# An antibody Fv against a Pseudomonas DUF3757 protein

The starting design was an antibody Fv modelled against a DUF3757 domain-containing protein from Pseudomonas, possibly one domain of it. Nothing was measured in a laboratory: the structures were predicted, and each effect was judged from the computed interface.

Target: MHKLLILSAFTTLAYAGGALADSCPNASDITQKPMGQGFAYTAPGGWSGDNPVADEGDIKSFKFTAVKLNTEVALCDFEGSGPMAGARLALREAKTPDQGDWKDGFCKSGSNNPQDCTFK

Starting design: VH: QVQLVQSGGEVKKPGASVKVSCKASGYRFFLLDISWVRQAPGQGLEWMGWINTDAGTIKYAQKVQGRVSMTIDTHTSTANMELRSLRSDDTAVYYCAKLYFLYWRGRLYLFITVWGQGTTVTVSS VL: DVVMTQSPLSLPVTLGQPASISCRSSQSLLDENGNYLFSWFQQRPGQSPRRLIYKVFKKYSGVPDRFSGSGSGTDFTLKISRVEAEDVGVYYCMQSVGAIFTFGGGTKVEIK

A model of the two together, with the target as the first chain:
């Protein structure tokens, strides 16, 4: 009885993992490159953006705040502590809301955890 | 190093329409946010509106509201501005300018980063 | 509606001398986050405008050190410490409160 219940629980978890839910990249995985004025930002999964008024140190305080899903693009917003520190990282892929407090393709994260707003 | 290249100059009669194109080239061309600004001969700069790729969010200046349409084709990185019911006082150089949109602490901040070369539109009878 | 008023309208300056351009808004441009929604642009003769200063004080890359911005509340100033021939043109201030843009009428800098 205990072995069968454990297998059912793991099967349920594997089923959830098989849905391949996506989320925005973690802020700690963002890298930067100077671009003449401000900085370009990239992250694993093909995410890219820039901030033409950014300072070099801004990236150290980046936290995930929100995601916006359009018909053709996914947009991940990150905010730094310095004035106008932040970036919008984009991926050209059509995504649909999954878990989170989604409204009109928009999901905010109060915990700064990208998993607050998943999509597929 | 984004560059904005605009369509050529046009001569129109009053009551006609004009469409000005603005093509972006450079890194991340599929994220294109554009403001349109015009300058009548010998006059200053006048904002006409902007369009954001974020769900087609658009804001028009009140003076041209109802006569202007702005669109972006993200596959060709081309913005278009159409001005209808043209009048002689619409004679101007029309600029596109690339915007950067930043959300920070509950506010939206906008920066003009790069300007196109301008498109002269002449409205005369 | 925010009104942006520039002065002087025309500013003849001797090469190597300072220039000072004023811009006044009809309301404060300071937002609740402590940021000024204010910028300066330069338009050389026959050219498109180019960005110069944002957030009142911050120069864009490639803007010479002789340019500086200052101001607070409703009163803003662009200074050129030593005018060079390439500084000839019209200077525009711009506000962005409410995610709309309003330009000042421009100040024409010319060498006398």
């Amino acid at each position: 009885m205990h072995k069968l219940l454990i297998l059912s629980a793991f099967t349920t978890l594997a089923y959830a993992g098989g849905a391949l839910a996506d989320s925005c990249p973690n802020a700690s995985d963002i890298t930067q490159k100077p671009m003449g004025q401000g900085f370009a930002y990239t992250a694993p999964g093909g995410w890219s953006g820039d901030n033409p008024v950014a300072d070099e140190g801004d990236i150290k305080s980046f936290k995930f705040t929100a995601v916006k899903l359009n018909t053709e693009v996914a947009l991940c917003d990150f905010e730094g502590s310095g004035p106008m520190a932040g970036a919008r990282l984009a991926l050209r892929e059509a995504k649909t809301p999954d878990q989170g407090d989604w409204k009109d393709g928009f999901c905010k994260s109060g915990s700064n955890n990208p998993q607050d707003c998943t999509f597929k | 190093q984004v560059q904005l290249v605009q369509s050529g100059g046009e001569v129109k009669k009053p009551g006609a329409s004009v469409k000005v194109s603005c093509k972006a080239s450079g890194y991340r061309f599929f994220l294109l946010d554009i403001s349109w600004v015009r300058q009548a001969p010998g006059q200053g700069l006048e904002w006409m509106g902007w369009i954001n790729t974020d769900a087609g969010t658009i804001k028009y200046a009140q003076k041209v509201q109802g006569r202007v349409s702005m669109t972006i084709d993200t596959h060709t990185s081309t913005a278009n501005m159409e001005l209808r019911s043209l009048r002689s006082d619409d004679t101007a150089v029309y600029y596109c300018a690339k915007l950067y949109f930043l959300y920070w602490r509950g506010r939206l901040y906008l920066f003009i980063t790069v300007w196109g070369q301008g498109t002269t539109v002449t409205v005369s009878s | 509606d925010v009104v942006m008023t520039q002065s002087p309208l025309s500013l003849p300056v001797t090469l190597g001398q300072p220039a000072s351009i004023s811009c006044r808004s009809s309301q404060s441009l300071l937002d609740e986050n402590g940021n000024y929604l204010f910028s300066w642009f330069q338009q050389r003769p026959g050219q498109s405008p180019r960005r110069l200063i944002y957030k009142v004080f911050k120069k864009y890359s490639g803007v010479p050190d002789r340019f500086s911005g200052s101001g607070s509340g409703t009163d803003f100033t662009l200074k050129i410490s030593r005018v060079e021939a390439e500084d000839v043109g019209v200077y525009y201030c711009m506000q962005s409160v409410g995610a709309i843009f309003t330009f000042g009428g421009g100040t024409k800098v010319e060498i006398k």

Numbering runs sequentially along each chain. Binder residues carry VH or VL, and unlabelled residues are the target's.

CDR-H3 lay across two target loops, one bearing Pro52 and Val53, the other Pro83 and Met84. CDR-H1, CDR-H2 and nearby VH framework covered the strands carrying Val73, Leu75, Arg88 and Ala90, while VL reached Gln37, Val53 and Met84.

## The VH loops and their surroundings

The first design combined VH L31E + VL Y54F, replacing a leucine that rested on Ala90 and a tyrosine that lay against Val53. It was predicted to bind worse than the start. VH Glu31 formed a salt bridge with Arg88 and VL Phe54 still touched Val53, but VH Asp54 left Leu75. The new charge pair may not have repaid the loss of nonpolar packing.

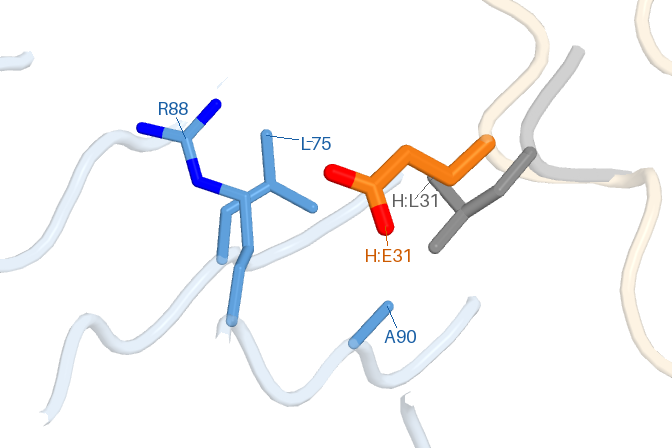
VH L31E with target Leu75, Arg88 and Ala90, the old side chain in gray, the new in orange and the target's residues in blue. In every panel, a dashed line is a polar contact in that particular model; the text goes by what most predictions agree on, which may be fewer bonds.

VH R105E reversed the charge of a CDR-H3 residue that hydrogen-bonded through its backbone to Glu79 and also bonded to the backbone of Ser81. Predicted binding was worse. The Glu79 bond survived, but the Ser81 bond disappeared, and the new carboxylate sat near that of Glu79, probably repelling it.

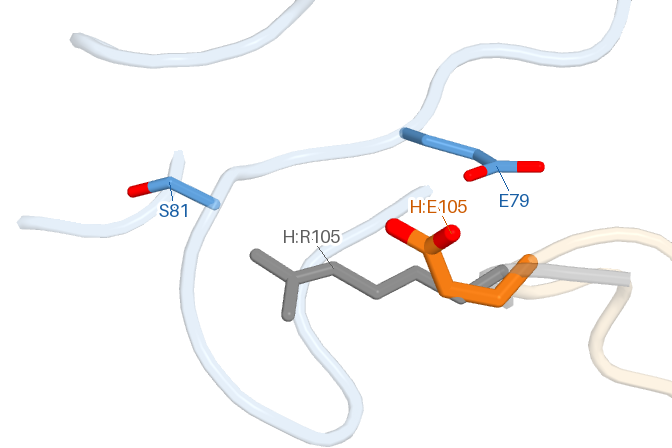
VH R105E with target Glu79 and Ser81.

VH F29I altered a CDR-H1 residue with no consistent target contact. The prediction hardly moved. Isoleucine made no lasting contact either, so the start remained the running best.

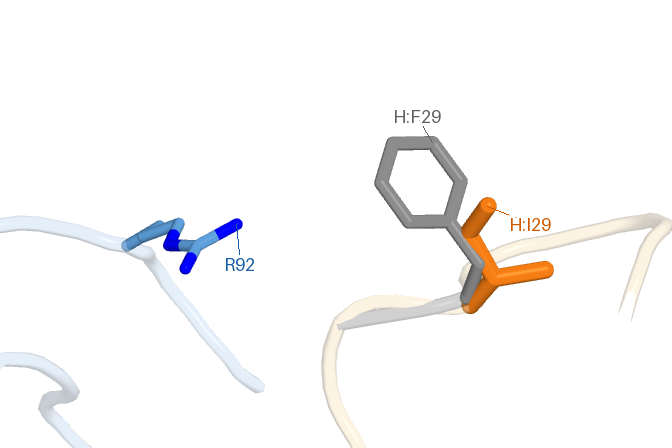
VH F29I with target Arg92.

VH W104H shrank a ring that lay against Glu79, Gly82, Pro83 and Met84 and hydrogen-bonded to the backbones of Gly80 and Gly82. This design was predicted to bind worse. Histidine found backbone bonds to Gly82, Pro83 and Ala85 but packed only against Pro83, suggesting that the broad surface of tryptophan mattered.

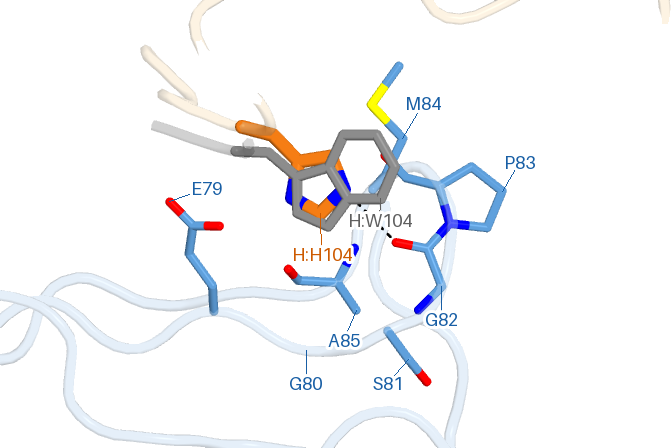
VH W104H with the target stretch from Glu79 to Ala85.

VH F30A + F111V removed two rings, the first touching Val73, Ala90 and Arg92, the second Val53 and Met84. The pair was predicted to bind about as well as the start. Alanine retained only Arg92 and valine only Met84, but new CDR-H3 packing on Ser81, Pro83 and Ala87 may have compensated.

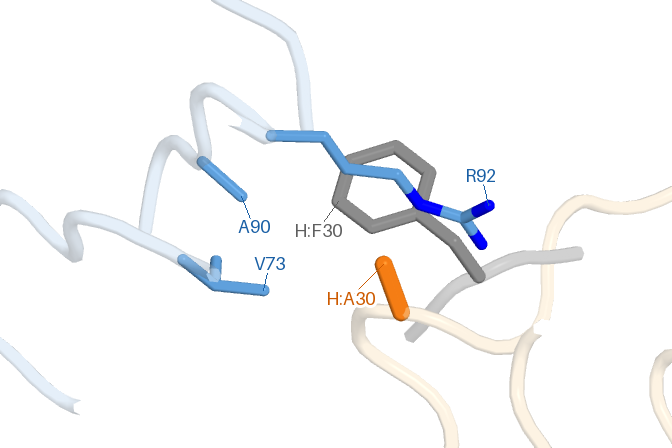
VH F30A with target Val73, Ala90 and Arg92.

VH R28K replaced an arginine that bonded to the Ser48 backbone and leaned on Gly49. Predicted binding was essentially unchanged. Lysine held neither contact, so these probably contributed little.

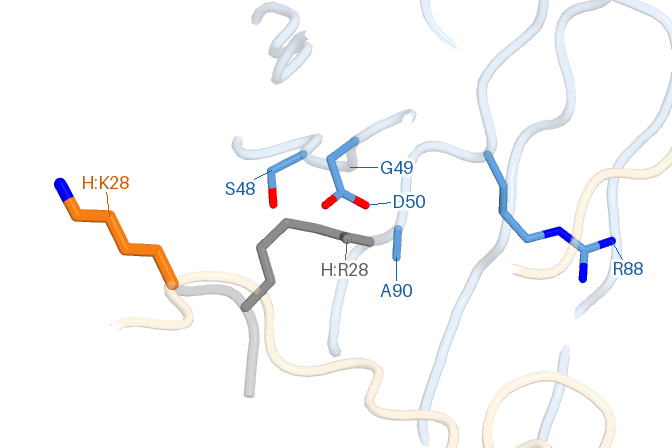
VH R28K with target Ser48, Gly49, Asp50, Arg88 and Ala90.

## The VL side and the Pro83 loop

VL Y54F, now alone, took the hydroxyl from the framework tyrosine beside Val53. It made no appreciable difference to the prediction. The ring still packed on Val53, so the hydroxyl seemed dispensable, and VH L31E became the likelier cause of the first design's setback.

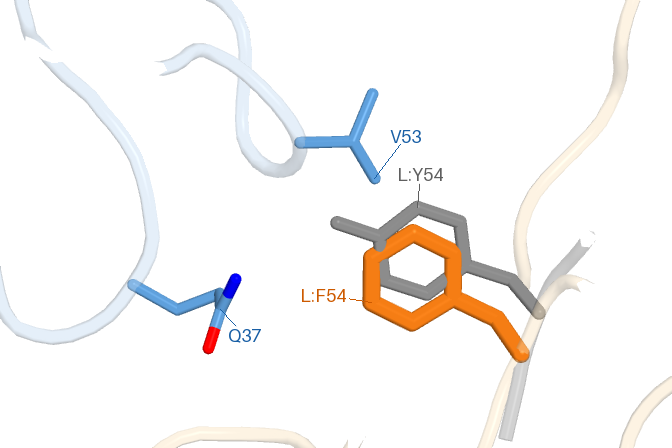
VL Y54F with target Gln37 and Val53.

VL Y54Q exchanged the same ring on Val53 for a flexible amide. The design was predicted to bind better and became the running best. Glutamine packed against Met84 instead, VL Arg51 gained a hydrogen bond to Gln37, and VH Trp104 and VH Tyr109 gained packing on Ser81 and Pro83. Although VL lost two other contacts at Gly36 and Gln37, the slimmer side chain may have let the Fv settle more favorably than either ring allowed.

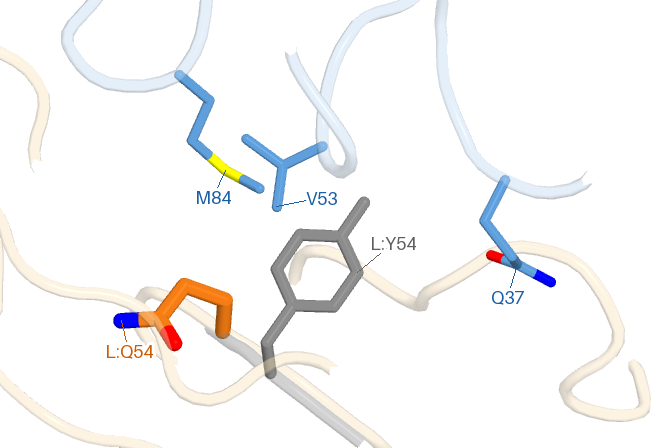
VL Y54Q with target Gln37, Val53 and Met84.

On that background, VH Y109F removed the hydroxyl of a CDR-H3 tyrosine lying against Pro83. Predicted binding was far worse. Phenylalanine still touched Pro83, but VH Trp104 lost its bond to Gly82, and VL Lys55 and VL Lys58 lost packing on Pro83 and Met84. The hydroxyl may have supported the surrounding loops, though the contacts did not explain so large an effect.

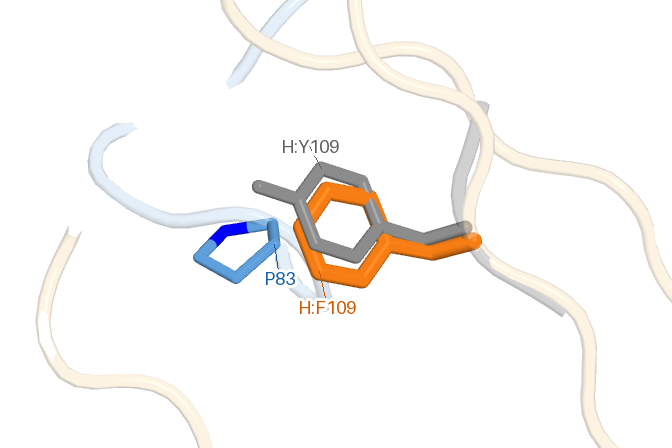
VH Y109F with target Pro83.

VL N35I changed a CDR-L1 asparagine that also touched Pro83. The design came out level with the running best in the prediction. Isoleucine kept the contact, and its greater hydrophobicity brought no evident benefit.

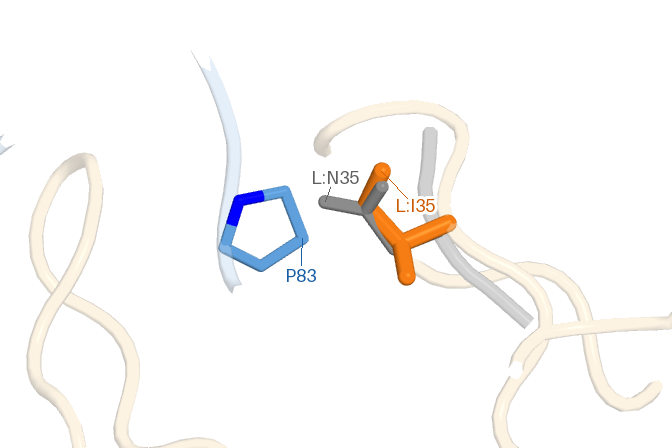
VL N35I with target Pro83.

## CDR-H3 and the target's strands

VH Y100H + L102N changed two CDR-H3 residues. The tyrosine had covered Asp50, Asn51 and Pro52 and bonded to the Asp50 backbone, while the leucine had rested on Met84 and Gly86. Together the mutations were predicted to bind better, and both joined VL Y54Q in the running best.

Histidine hydrogen-bonded to Asn51 and still packed on Pro52, and asparagine bonded to the backbones of Pro83 and Ala85. Asp50 gained a hydrogen bond from VH Tyr27 and a salt bridge with VH Lys98. The smaller ring plausibly opened access to Asp50 while the amide satisfied exposed backbone groups, but neither mutation was tested alone.

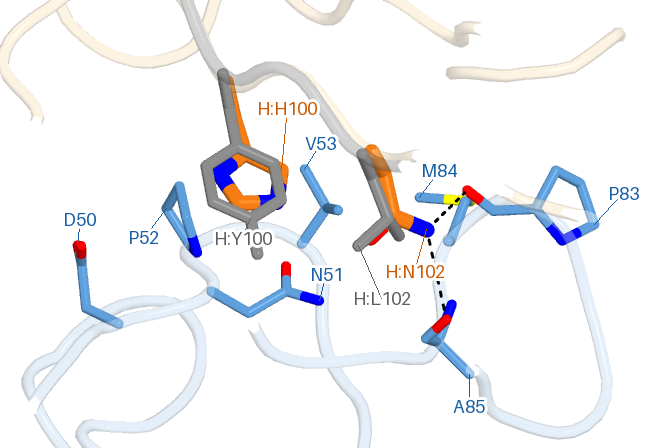
VH Y100H + L102N with target Asp50 to Val53 and Pro83 to Ala85.

VH F29D returned to a phenylalanine that by now lay against Ser48, Gly49 and Asp50. The result was predicted to bind worse. Aspartate made no stable contact, and Asp50 lost its bonds to VH Tyr27 and VH Lys98. Since isoleucine had been tolerated in the earlier setting, the position may have needed a hydrophobic group, or suffered from an acid near Asp50.

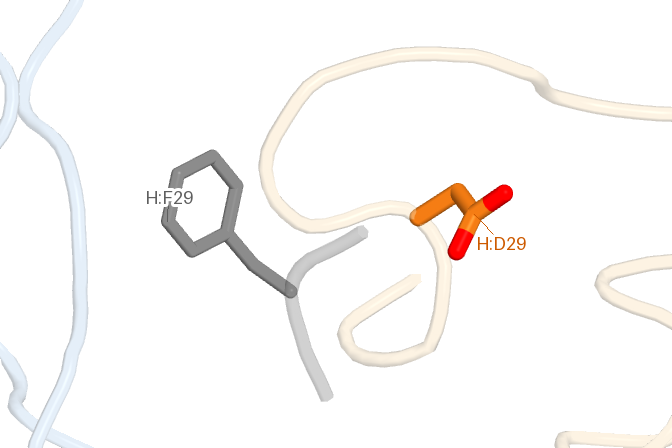
VH F29D, with the old binder laid onto the new pose and no target residue near enough to draw.

VH D54T neutralized a CDR-H2 aspartate that formed salt bridges with Lys68 and Arg88. Binding was predicted to stay much the same. Threonine hydrogen-bonded to Arg88, reached Asn70 through its backbone and packed on Leu75, apparently a fair exchange for the charge pairs.

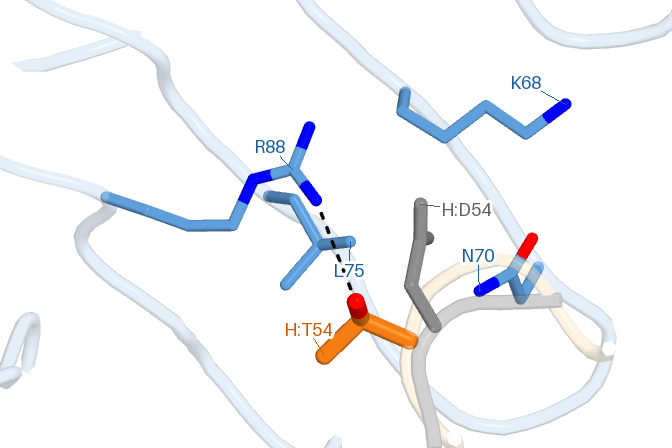
VH D54T with target Lys68, Asn70, Leu75 and Arg88.

## The CDR-H1 and CDR-L2 flanks

VH F30A + VL Q54Y removed the ring on Val73, Ala90 and Arg92 and restored tyrosine in place of the glutamine on Met84. This combination was predicted to bind far worse than the running best. Alanine only grazed Ala90 and Arg92. Tyrosine touched Met84, but VL Lys58 lost its salt bridge with Asp55, and VH Phe29 left Ser48 and Gly49. The earlier gain from glutamine made the reversion a likely contributor, though the two effects were not separated.

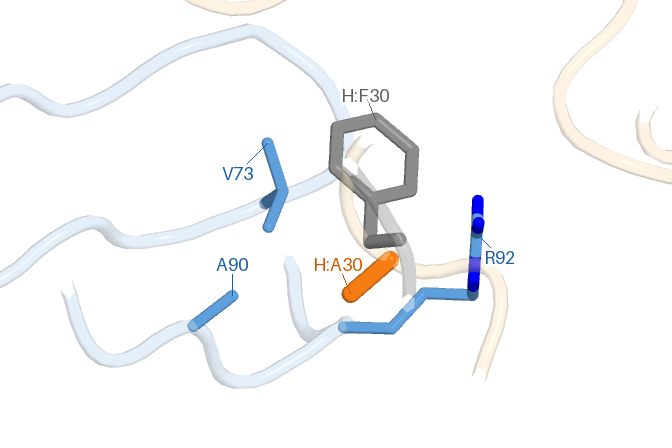
VH F30A with target Val73, Ala90 and Arg92.

VH R105K + VL S61E altered residues whose backbones bonded to Glu79 and Gln37, respectively. No clear change in binding was predicted. Both bonds persisted, as main-chain contacts often do, and lysine, unlike the earlier glutamate, kept a positive charge near Glu79.

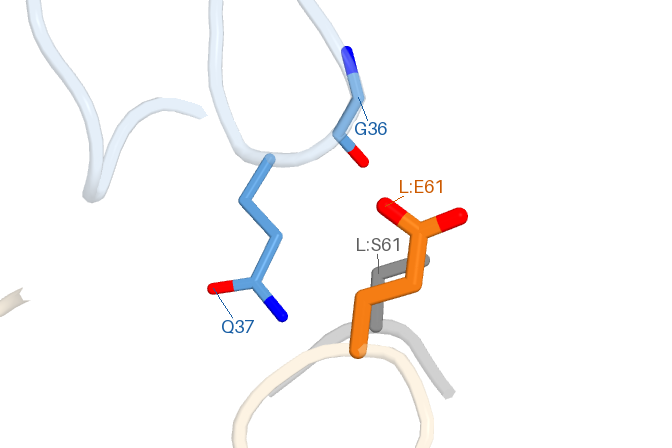
VL S61E with target Gly36 and Gln37.

VH F30A + L31I changed the phenylalanine on Val73, Ala90 and Arg92 and the leucine on Leu75 and Arg88. The design was predicted to bind comparably to the running best. Alanine kept Val73 and Arg92, isoleucine kept Leu75, and VH Asp54 gained packing on Leu75. Smaller or differently branched nonpolar groups seemed sufficient here.

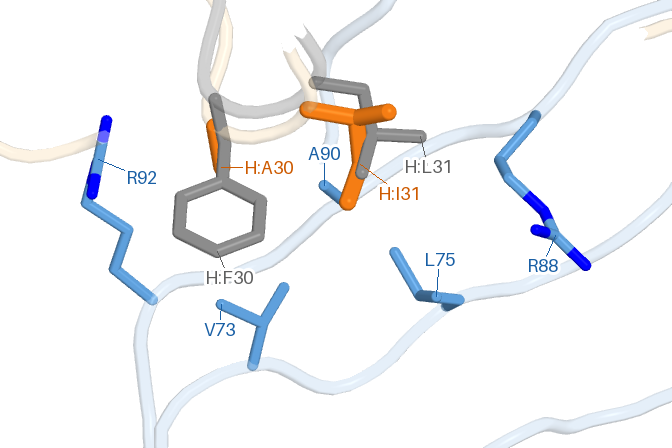
VH F30A + L31I with target Val73, Leu75, Arg88, Ala90 and Arg92.

## What the target wants from a binder

The best design overall carried VH Y100H + L102N and VL Y54Q. It was predicted to bind far better than the start, with a confidently modelled interface.

Final design: VH: QVQLVQSGGEVKKPGASVKVSCKASGYRFFLLDISWVRQAPGQGLEWMGWINTDAGTIKYAQKVQGRVSMTIDTHTSTANMELRSLRSDDTAVYYCAKLHFNYWRGRLYLFITVWGQGTTVTVSS VL: DVVMTQSPLSLPVTLGQPASISCRSSQSLLDENGNYLFSWFQQRPGQSPRRLIQKVFKKYSGVPDRFSGSGSGTDFTLKISRVEAEDVGVYYCMQSVGAIFTFGGGTKVEIK

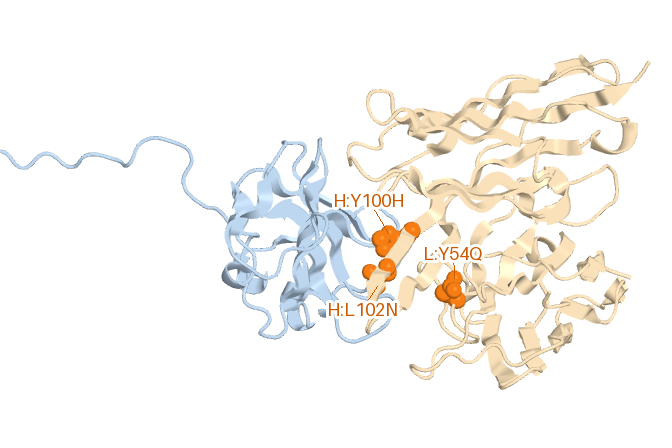
The whole final complex, with the target in pale blue, the binder in pale orange and the side chains that differ from the start as orange spheres.

The predictions favored a close fit around the target's Glu79 to Ala85 stretch: the broad ring of VH Trp104, VH Tyr109 with its hydroxyl intact, and glutamine rather than an aromatic residue at VL 54 beside Met84. They also favored the polar pair VH His100 and VH Asn102, bonding to Asn51 and the loop backbone, with Asp50 engaged by VH Tyr27 and VH Lys98.

Over the strands, nonpolar residues at VH 29 to 31 were suitable, with some latitude in shape, and VH 54 could be acidic or small and polar. The predictions argued against acids at VH 105 near Glu79, at VH 29 near Asp50 and probably at VH 31, even where a salt bridge could form.